# Single swaps in an antibody Fv against a head-tail adaptor protein

The target was a head-tail adaptor protein from Massilia, and the sequence used may represent one domain of it.

Target sequence: MAAPFKCDEKVTVQRRTTVTDPDSGVELDDWIDFLVRYWAHVQDTLPSRSESTKNGMHMATQPARMRMQAAAAVNTEMRVILHSRGDRVAQIISGPAMLDDRVHYEFMIEGFKHG

Starting Fv: VH: EVKLVESGGGLVKPGGSLKLSCAASGFIFSLRQMSWVRQTPEKRLEWVATIIHDGQVIYSLDSVKGRFTFFRDNARNTLYLQMSSLRSEDTAMYFCSRPDARYAFIYWGQGTLVTVSS VL: DVLMTQTPLSLPVGLGDQASISCRSSQSLQNSDFEFFLEWYLQKPGQSPKLLIYKASKRLSGVPDRFSGSGSGTDFTLKISRVEAEDLGVYYCFQDFDVQPTFGGGTKLEIK

Backbone model:
């Protein structure tokens, strides 16, 4: 039997959009809110060593598994603000994957340790 | 800039129905979650519901489930609350509010009064 | 449900006095990273509530620095260092830790 999990952290999922200023024609906004202050389960995982050396630079990564109710079309073009973790930003790198309970999606997310 | 205007309140008997509206301007409504909050005559504040940007997910008080229907018309920038089977304890000033990533209720309308009495 | 208990229910003050309002939750509002999902709102007479403090201690932009929030776990305090006439109204604490967010019962700040 699988161990239960709780969606006990609040996150905000953001997606990219382009808003063109009608006066200047310049694109103004880069990230907008998609799911605001939404409950999720977030569990840190061990970093991949191959990911640590990508692009020939050493980068510290913070990989995590994120789960939430399967109610919105969250995808890998989006990013997540982890409100319980100092508003740290993480990229969604894989998912959605439906869990066996047919209620939750699972995602892998990844951020970098820097200030 | 951000403006929220509620309407549709009134006096109604127990068991009756009302439809509340919240007209929004000053932001891209179709990209934002919206909430209903009510204030009782005793001045107690109570969160009622939150509806995501496209209306597909709704969180609400258990005491209003099955009696209140929440929806939005993104083409008309309007949030709706259809109330039915109203009870005296539903008497309140009803506010709409827009949450932000960091704040639960940053923008509020002026409210619309619903009075349920015999 | 998370019960939020505010004290006092009524707080008469003189202008220029310090005021202190307490809020207690029935369960901890702290997550693993010391983030507190507690907010303070002010409702002036005839107006809608307005946010003052978020995450227990952070002032919203434009809120005077005479307002300060503090506390952790289950016990939180809002202080006003010098009460002005524009500060009068009802103060509410609010938790957004649980799936069903809840307000405190309110504290009326009024002239004695």
């Amino acid at each position: 039997m699988a161990a239960p999990f709780k969606c006990d952290e609040k996150v905000t999922v953001q997606r990219r959009t382009t808003v063109t200023d009608p006066d200047s024609g310049v694109e103004l906004d880069d990230w907008i809110d998609f799911l605001v202050r939404y409950w999720a389960h977030v569990q840190d995982t061990l970093p991949s060593r191959s990911e640590s050396t990508k692009n020939g630079m050493h980068m510290a990564t913070q990989p995590a598994r994120m789960r939430m109710q399967a109610a919105a079309a969250v995808n890998t073009e989006m990013r997540v603000i982890l409100h319980s973790r100092g508003d740290r930003v993480a990229q969604i790198i894989s998912g959605p994957a439906m869990l066996d309970d047919r209620v939750h999606y699972e995602f892998m997310i990844e951020g970098f340790k820097h200030g | 800039e951000v403006k929220l205007v509620e309407s549709g309140g009134g006096l109604v008997k127990p068991g009756g129905s009302l439809k509340l509206s919240c007209a929004a301007s000053g932001f891209i409504f179709s990209l934002r979650q919206m909430s209903w909050v009510r204030q009782t005559p005793e001045k107690r504040l109570e969160w009622v519901a939150t509806i995501i940007h496209d209306g597909q997910v709704i969180y609400s008080l258990d005491s209003v489930k099955g009696r209140f229907t929440f929806f939005r018309d993104n083409a008309r920038n309007t949030l709706y609350l259809q109330m039915s089977s109203l009870r005296s304890e539903d008497t309140a000033m009803y506010f709409c509010s827009r949450p932000d990533a960091r704040y639960a209720f940053i923008y509020w309308g002026q409210g619309t009064l619903v009075t349920v009495s015999s | 449900d998370v019960l939020m208990t505010q004290t006092p229910l009524s707080l008469p003050v003189g202008l220029g006095d310090q005021a202190s309002i307490s809020c207690r939750s029935s369960q901890s509002l702290q997550n693993s990273d010391f983030e507190f999902f507690l907010e303070w709102y002010l409702q002036k007479p005839g107006q809608s509530p307005k946010l003052l403090i978020y995450k227990a201690s952070k002032r919203l932009s434009g809120v005077p620095d005479r307002f300060s929030g503090s506390g952790s776990g289950t016990d939180f305090t809002l202080k006003i260092s010098r009460v002005e006439a524009e500060d009068l109204g009802v103060y509410y604490c609010f938790q957004d830790f649980d799936v069903q967010p809840t307000f405190g019962g309110g504290t009326k700040l009024e002239i004695k």

The site combined strands and loops. It included a largely hydrophobic stretch from F34 to W39, interrupted by R37, along with the charged residues K10 and D33 and a polar segment from H83 to D87. Numbering is sequential along each chain, with H: and L: marking the antibody's heavy and light chains and no prefix marking the target.

All structures and effects on binding were computed, and none was measured. Each design made one swap in the parent, meaning the best design up to that point.

## 1. L:F37Y

L:F37Y added a hydroxyl to a CDR-L1 phenylalanine that packed against H83 and S84. Predicted binding was called unchanged relative to the parent, and the swap was not kept.

The tyrosine hydrogen-bonded to S84 in place of that packing. L:D96 gained packing on R37, while L:D33 lost touch with R85. Trading nonpolar contact for a hydrogen bond probably came out about even.

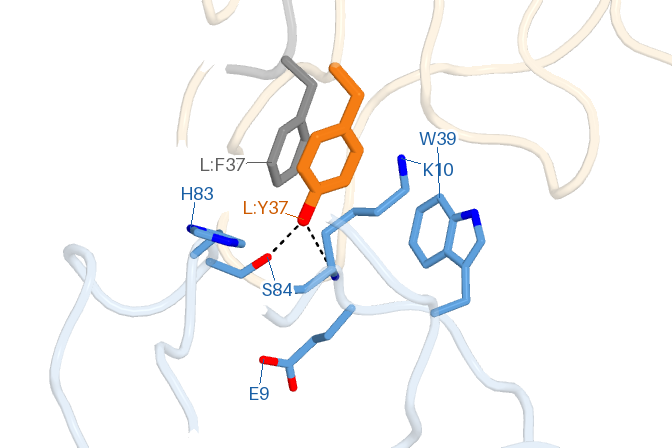
L:F37Y near target K10, H83 and S84, with the old side chain in gray, the new one in orange and target residues in blue. These views use one predicted model apiece and draw its polar contacts as dashes; the description keeps to bonds found in a majority of the models.

## 2. L:V99E

L:V99E put an acid in CDR-L3, where valine packed on W39. With this swap, the modelled association seemed to hold, and the parent stayed.

Glutamate also packed on W39, presumably through its methylene groups, but its charge found no partner. The contacts of L:D33 with R85 and L:F37 with S84 dropped out.

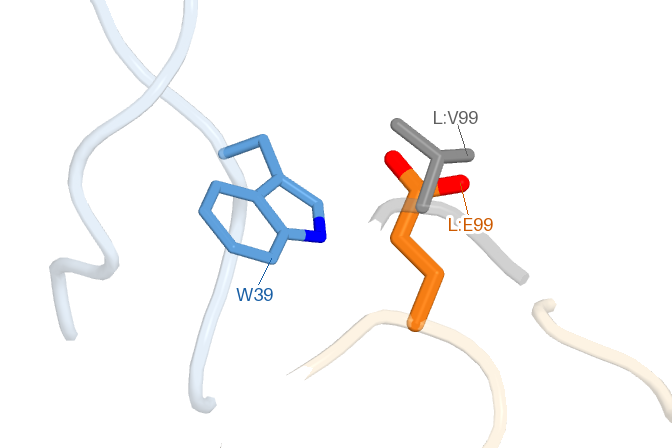
L:V99E beside target W39.

## 3. L:D96N

L:D96N neutralized a CDR-L3 aspartate that formed salt bridges with K10 and R37 and a backbone hydrogen bond with K10. The variant's predicted binding was judged worse than the parent's, and it was dropped.

No reliable pose emerged, so new contacts could not be assigned. Asparagine is nearly the same shape as aspartate but cannot form salt bridges, which suggested that the negative charge mattered between these two basic residues.

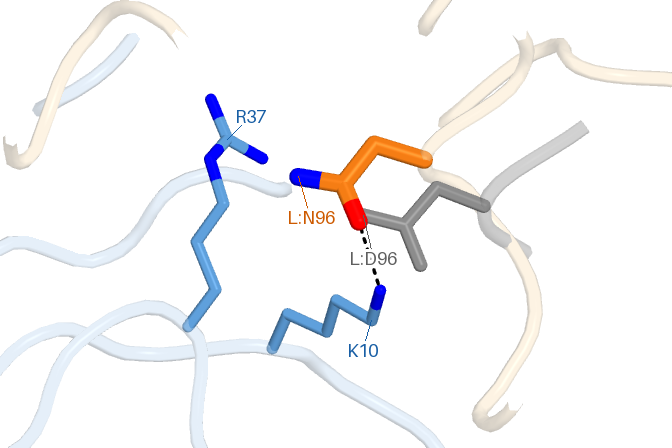
L:D96N with target K10 and R37.

## 4. H:I52T

H:I52T placed a smaller, more polar residue in CDR-H2, where isoleucine packed on L35. In the prediction, this neither helped nor hurt binding, and isoleucine was retained.

Threonine still packed on L35, and a backbone hydrogen bond to R37 passed from H:R102 to H:A101. Both side chains are beta-branched, and threonine's methyl group may have been enough for this contact.

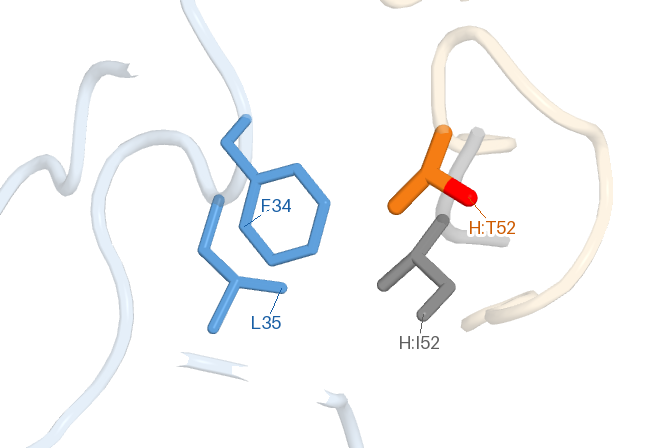
H:I52T next to target F34 and L35.

## 5. H:D100G

H:D100G removed a CDR-H3 carboxylate that lay close to the like charge of target D33. After the swap, the binder was predicted to bind more loosely, so the parent stood.

The complex could not be modelled with confidence. Any relief of repulsion was apparently outweighed, perhaps because aspartate helped shape the loop or because glycine made it too flexible here.

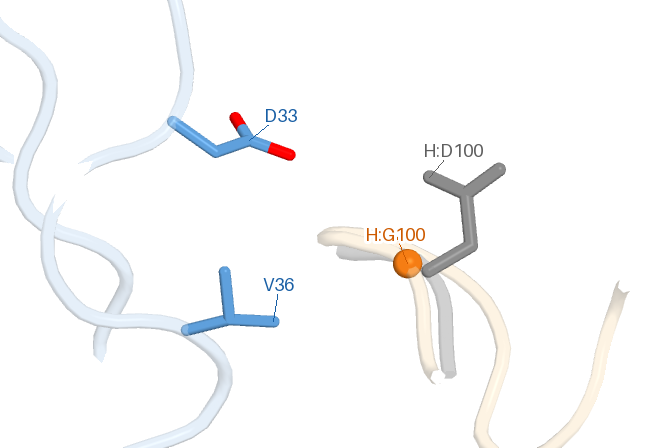
H:D100G near target D33 and V36.

## 6. L:N31L

L:N31L made a CDR-L1 position hydrophobic where asparagine rested against S84. Computed affinity was essentially preserved, and the swap was not adopted.

Leucine packed on S84 as well. L:F34 picked up R85 and G86, while L:D33 lost R85. A small polar serine probably offered leucine little hydrophobic surface to bury.

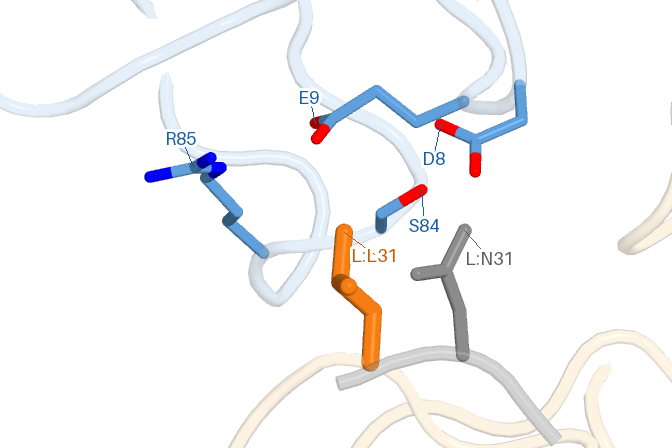
L:N31L alongside target S84 and R85.

## 7. H:A104G

H:A104G removed the methyl group from a CDR-H3 alanine that only grazed R37. Predicted binding was called greatly improved, and this design became the parent.

Glycine had just as little contact with R37, but its surroundings shifted. H:A101 made a backbone hydrogen bond to R37 and gave up the one to H83. L:F37 gained packing on R37 and lost S84, and L:D33 lost R85. Extra room or backbone freedom may have let both chains settle around the arginine. The H:A101 bond to R37 had also appeared in design 4 without benefit, so it was unlikely to be the whole explanation.

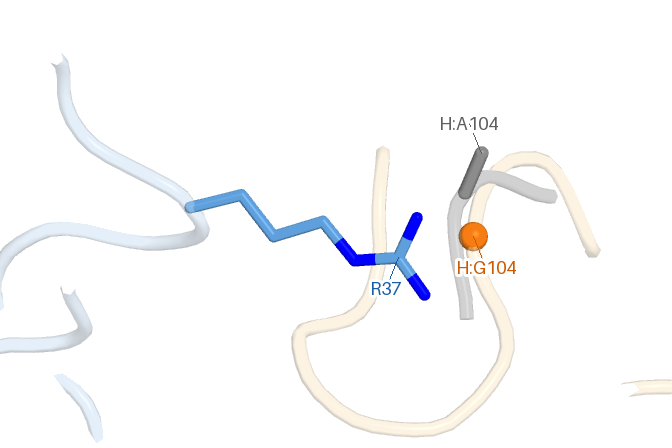
H:A104G beside target R37.

## 8. L:S32E

L:S32E lengthened and charged a CDR-L1 serine that lightly brushed S84. The modelled association seemed to hold steady, and the H:A104G parent was kept.

Glutamate made no lasting contact with the target, and L:F37 lost its packing on K10. Although R85 was nearby, no salt bridge formed, consistent with a peripheral position facing solvent.

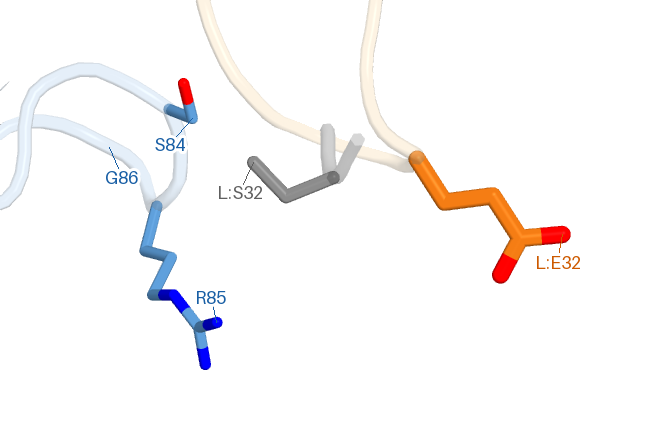
L:S32E near target S84, R85 and G86.

## 9. H:Q33W

H:Q33W put an indole in CDR-H1, where glutamine packed on V36 and hydrogen-bonded to its backbone. Set against the parent, the variant's computed binding was judged far worse, and it was discarded.

It gave no dependable pose. Glutamine's slim side chain could reach a polar backbone group among hydrophobic residues, whereas the rigid indole was probably too bulky to do so.

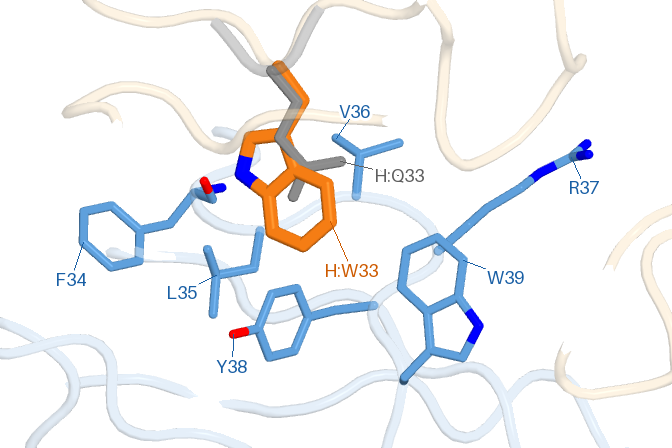
H:Q33W laid onto the parent's pose, with target residues F34 through W39.

## 10. L:E35K

L:E35K reversed the charge of a CDR-L1 residue that had no persistent target contact. On evaluation, the swap helped predicted binding, and it joined H:A104G in the parent.

Lysine made no steady contact either, though L:D98 gained a backbone hydrogen bond to K10. The contacts did not clearly explain the result. A change in the charge balance of this acidic loop may have acted indirectly.

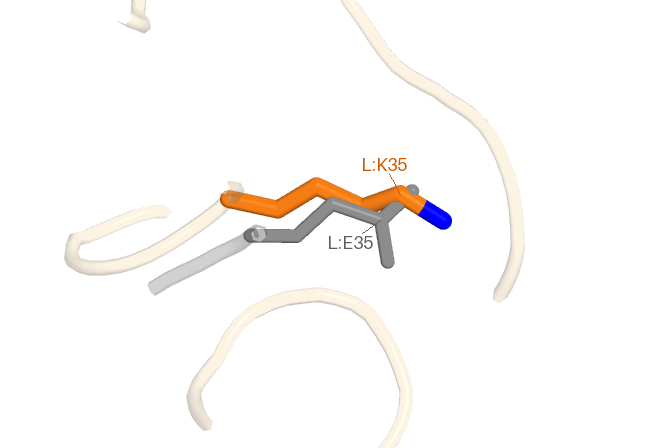
L:E35K, with no target residue close enough to be drawn.

## 11. H:Q33W with L:K35 present

H:Q33W was made in the updated parent, whose glutamine packed on L35 and V36 and hydrogen-bonded to the V36 backbone. The resulting binder was expected to bind much more loosely and was not carried forward.

The pose shifted. Tryptophan packed on D33, L35 and V36 and hydrogen-bonded to the backbone of D33 instead. H:L31 gained packing on V19 and I32, and H:H53 gained a hydrogen bond to R15. However, H:W47 and H:T50 lost W39, and H:I52 lost L35. Making room for the indole seemed to pull the heavy chain away from more valuable hydrophobic contacts.

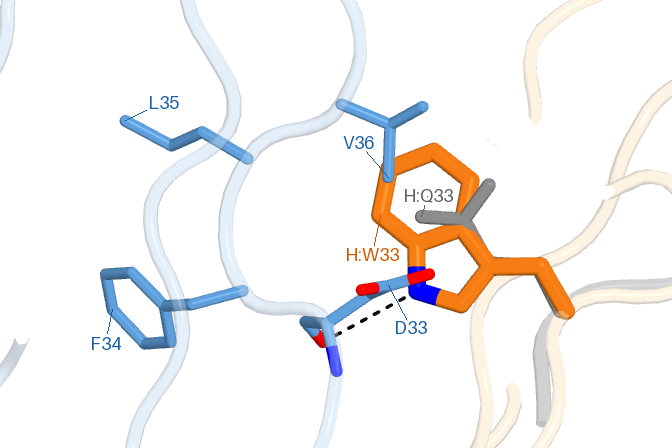
H:Q33W with target D33, F34, L35 and V36, showing the parent laid onto the new pose.

## 12. H:A101Q

H:A101Q enlarged a CDR-H3 alanine that packed on T12 and made a backbone hydrogen bond to R37. Modelled affinity stayed about level, and the parent was unchanged.

Glutamine packed on T12, D33, I81 and H83, with backbone hydrogen bonds to D33 and R37. H:L31 gained R15 and I32, and H:Q56 gained A71. Meanwhile H:Q33 lost L35, and H:W47 and H:T50 lost W39. The gains and losses probably cancelled.

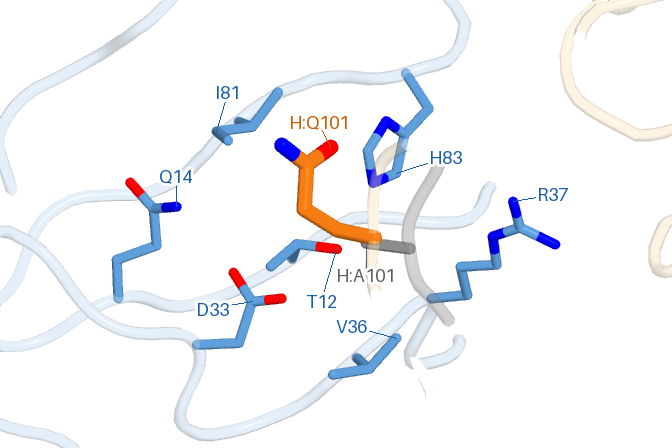
H:A101Q among target T12, D33, R37, I81 and H83.

## 13. L:F37L

L:F37L replaced the CDR-L1 ring that by then packed on K10, R37 and H83. Predicted binding was called improved, and this design became the parent, retaining H:A104G and L:E35K.

Leucine kept the same partners, and neighbouring L:F36 gained packing on D87. A smaller hydrophobic side chain may have fitted better against the aliphatic parts of K10 and R37. That would agree with design 1, where enlarging the ring brought no advantage, albeit in an earlier parent.

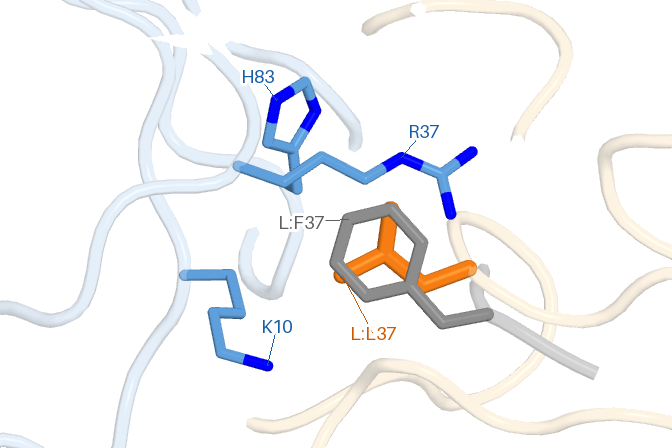
L:F37L against target K10, R37 and H83.

## 14. H:Q33W with L:L37 present

H:Q33W was applied to the parent from design 13, in which glutamine still packed on V36 and hydrogen-bonded to its backbone. The predicted association deteriorated sharply, and the swap was rejected.

No trustworthy pose was obtained. Tryptophan had fared poorly in each parent, suggesting a local problem of fit that the light-chain swaps did not relieve.

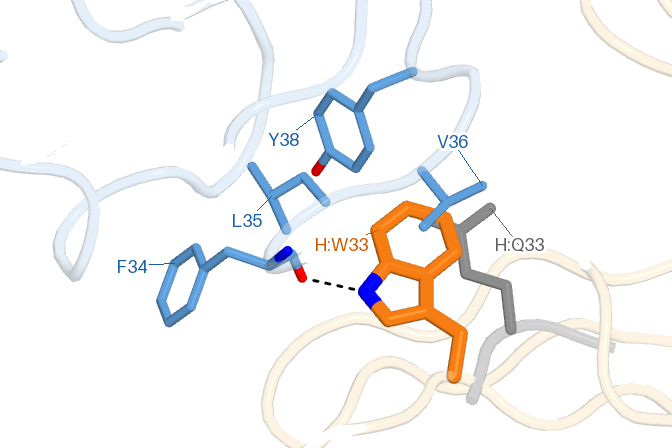
H:Q33W near target F34, L35, V36 and Y38.

## The best design

Design 13 was the best overall, combining H:A104G, L:E35K and L:F37L. Its predicted binding was far better than that of the starting Fv, and its interface was modelled with confidence.

Final Fv: VH: EVKLVESGGGLVKPGGSLKLSCAASGFIFSLRQMSWVRQTPEKRLEWVATIIHDGQVIYSLDSVKGRFTFFRDNARNTLYLQMSSLRSEDTAMYFCSRPDARYGFIYWGQGTLVTVSS VL: DVLMTQTPLSLPVGLGDQASISCRSSQSLQNSDFKFLLEWYLQKPGQSPKLLIYKASKRLSGVPDRFSGSGSGTDFTLKISRVEAEDLGVYYCFQDFDVQPTFGGGTKLEIK

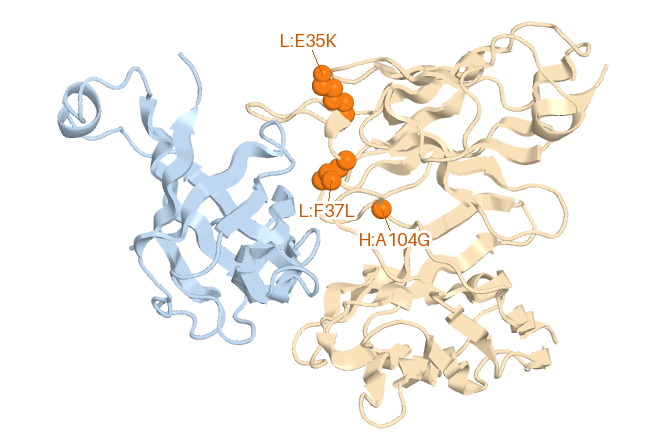
The whole final complex, with the target in pale blue, the binder in pale orange and side chains that differ from the start as orange spheres.

## What this target wants from a binder

The predictions favored acidic partners and compact packing around K10 and R37. L:D96 formed salt bridges with both, L:E39 paired with R37, and L:L37 packed on both and on H83. Backbone hydrogen bonds tied H:D100 and H:A101 to R37, and L:D98 to K10. Glycine at H:104, leucine at L:37 and lysine at the noncontacting L:35 were preferred, and none needed a new target contact of its own.

Along the hydrophobic stretch, the models favored glutamine at H:33 to reach the V36 backbone. H:W47, H:T50 and H:Y59 packed on W39, while H:I52, H:V57 and H:Y59 covered Y38, and H:H53 met F34. Elsewhere, L:K55 supplied a positive partner for D87, although this position, like several others, was never varied.

The predictions argued against tryptophan at H:33, neutralizing L:D96, and glycine at H:100, despite that aspartate's closeness to D33. The swaps tried at L:31, L:32, L:99, H:52 and H:101 made little difference, and extra contacts brought no predicted gain when the heavy chain's packing on W39 was lost along the way.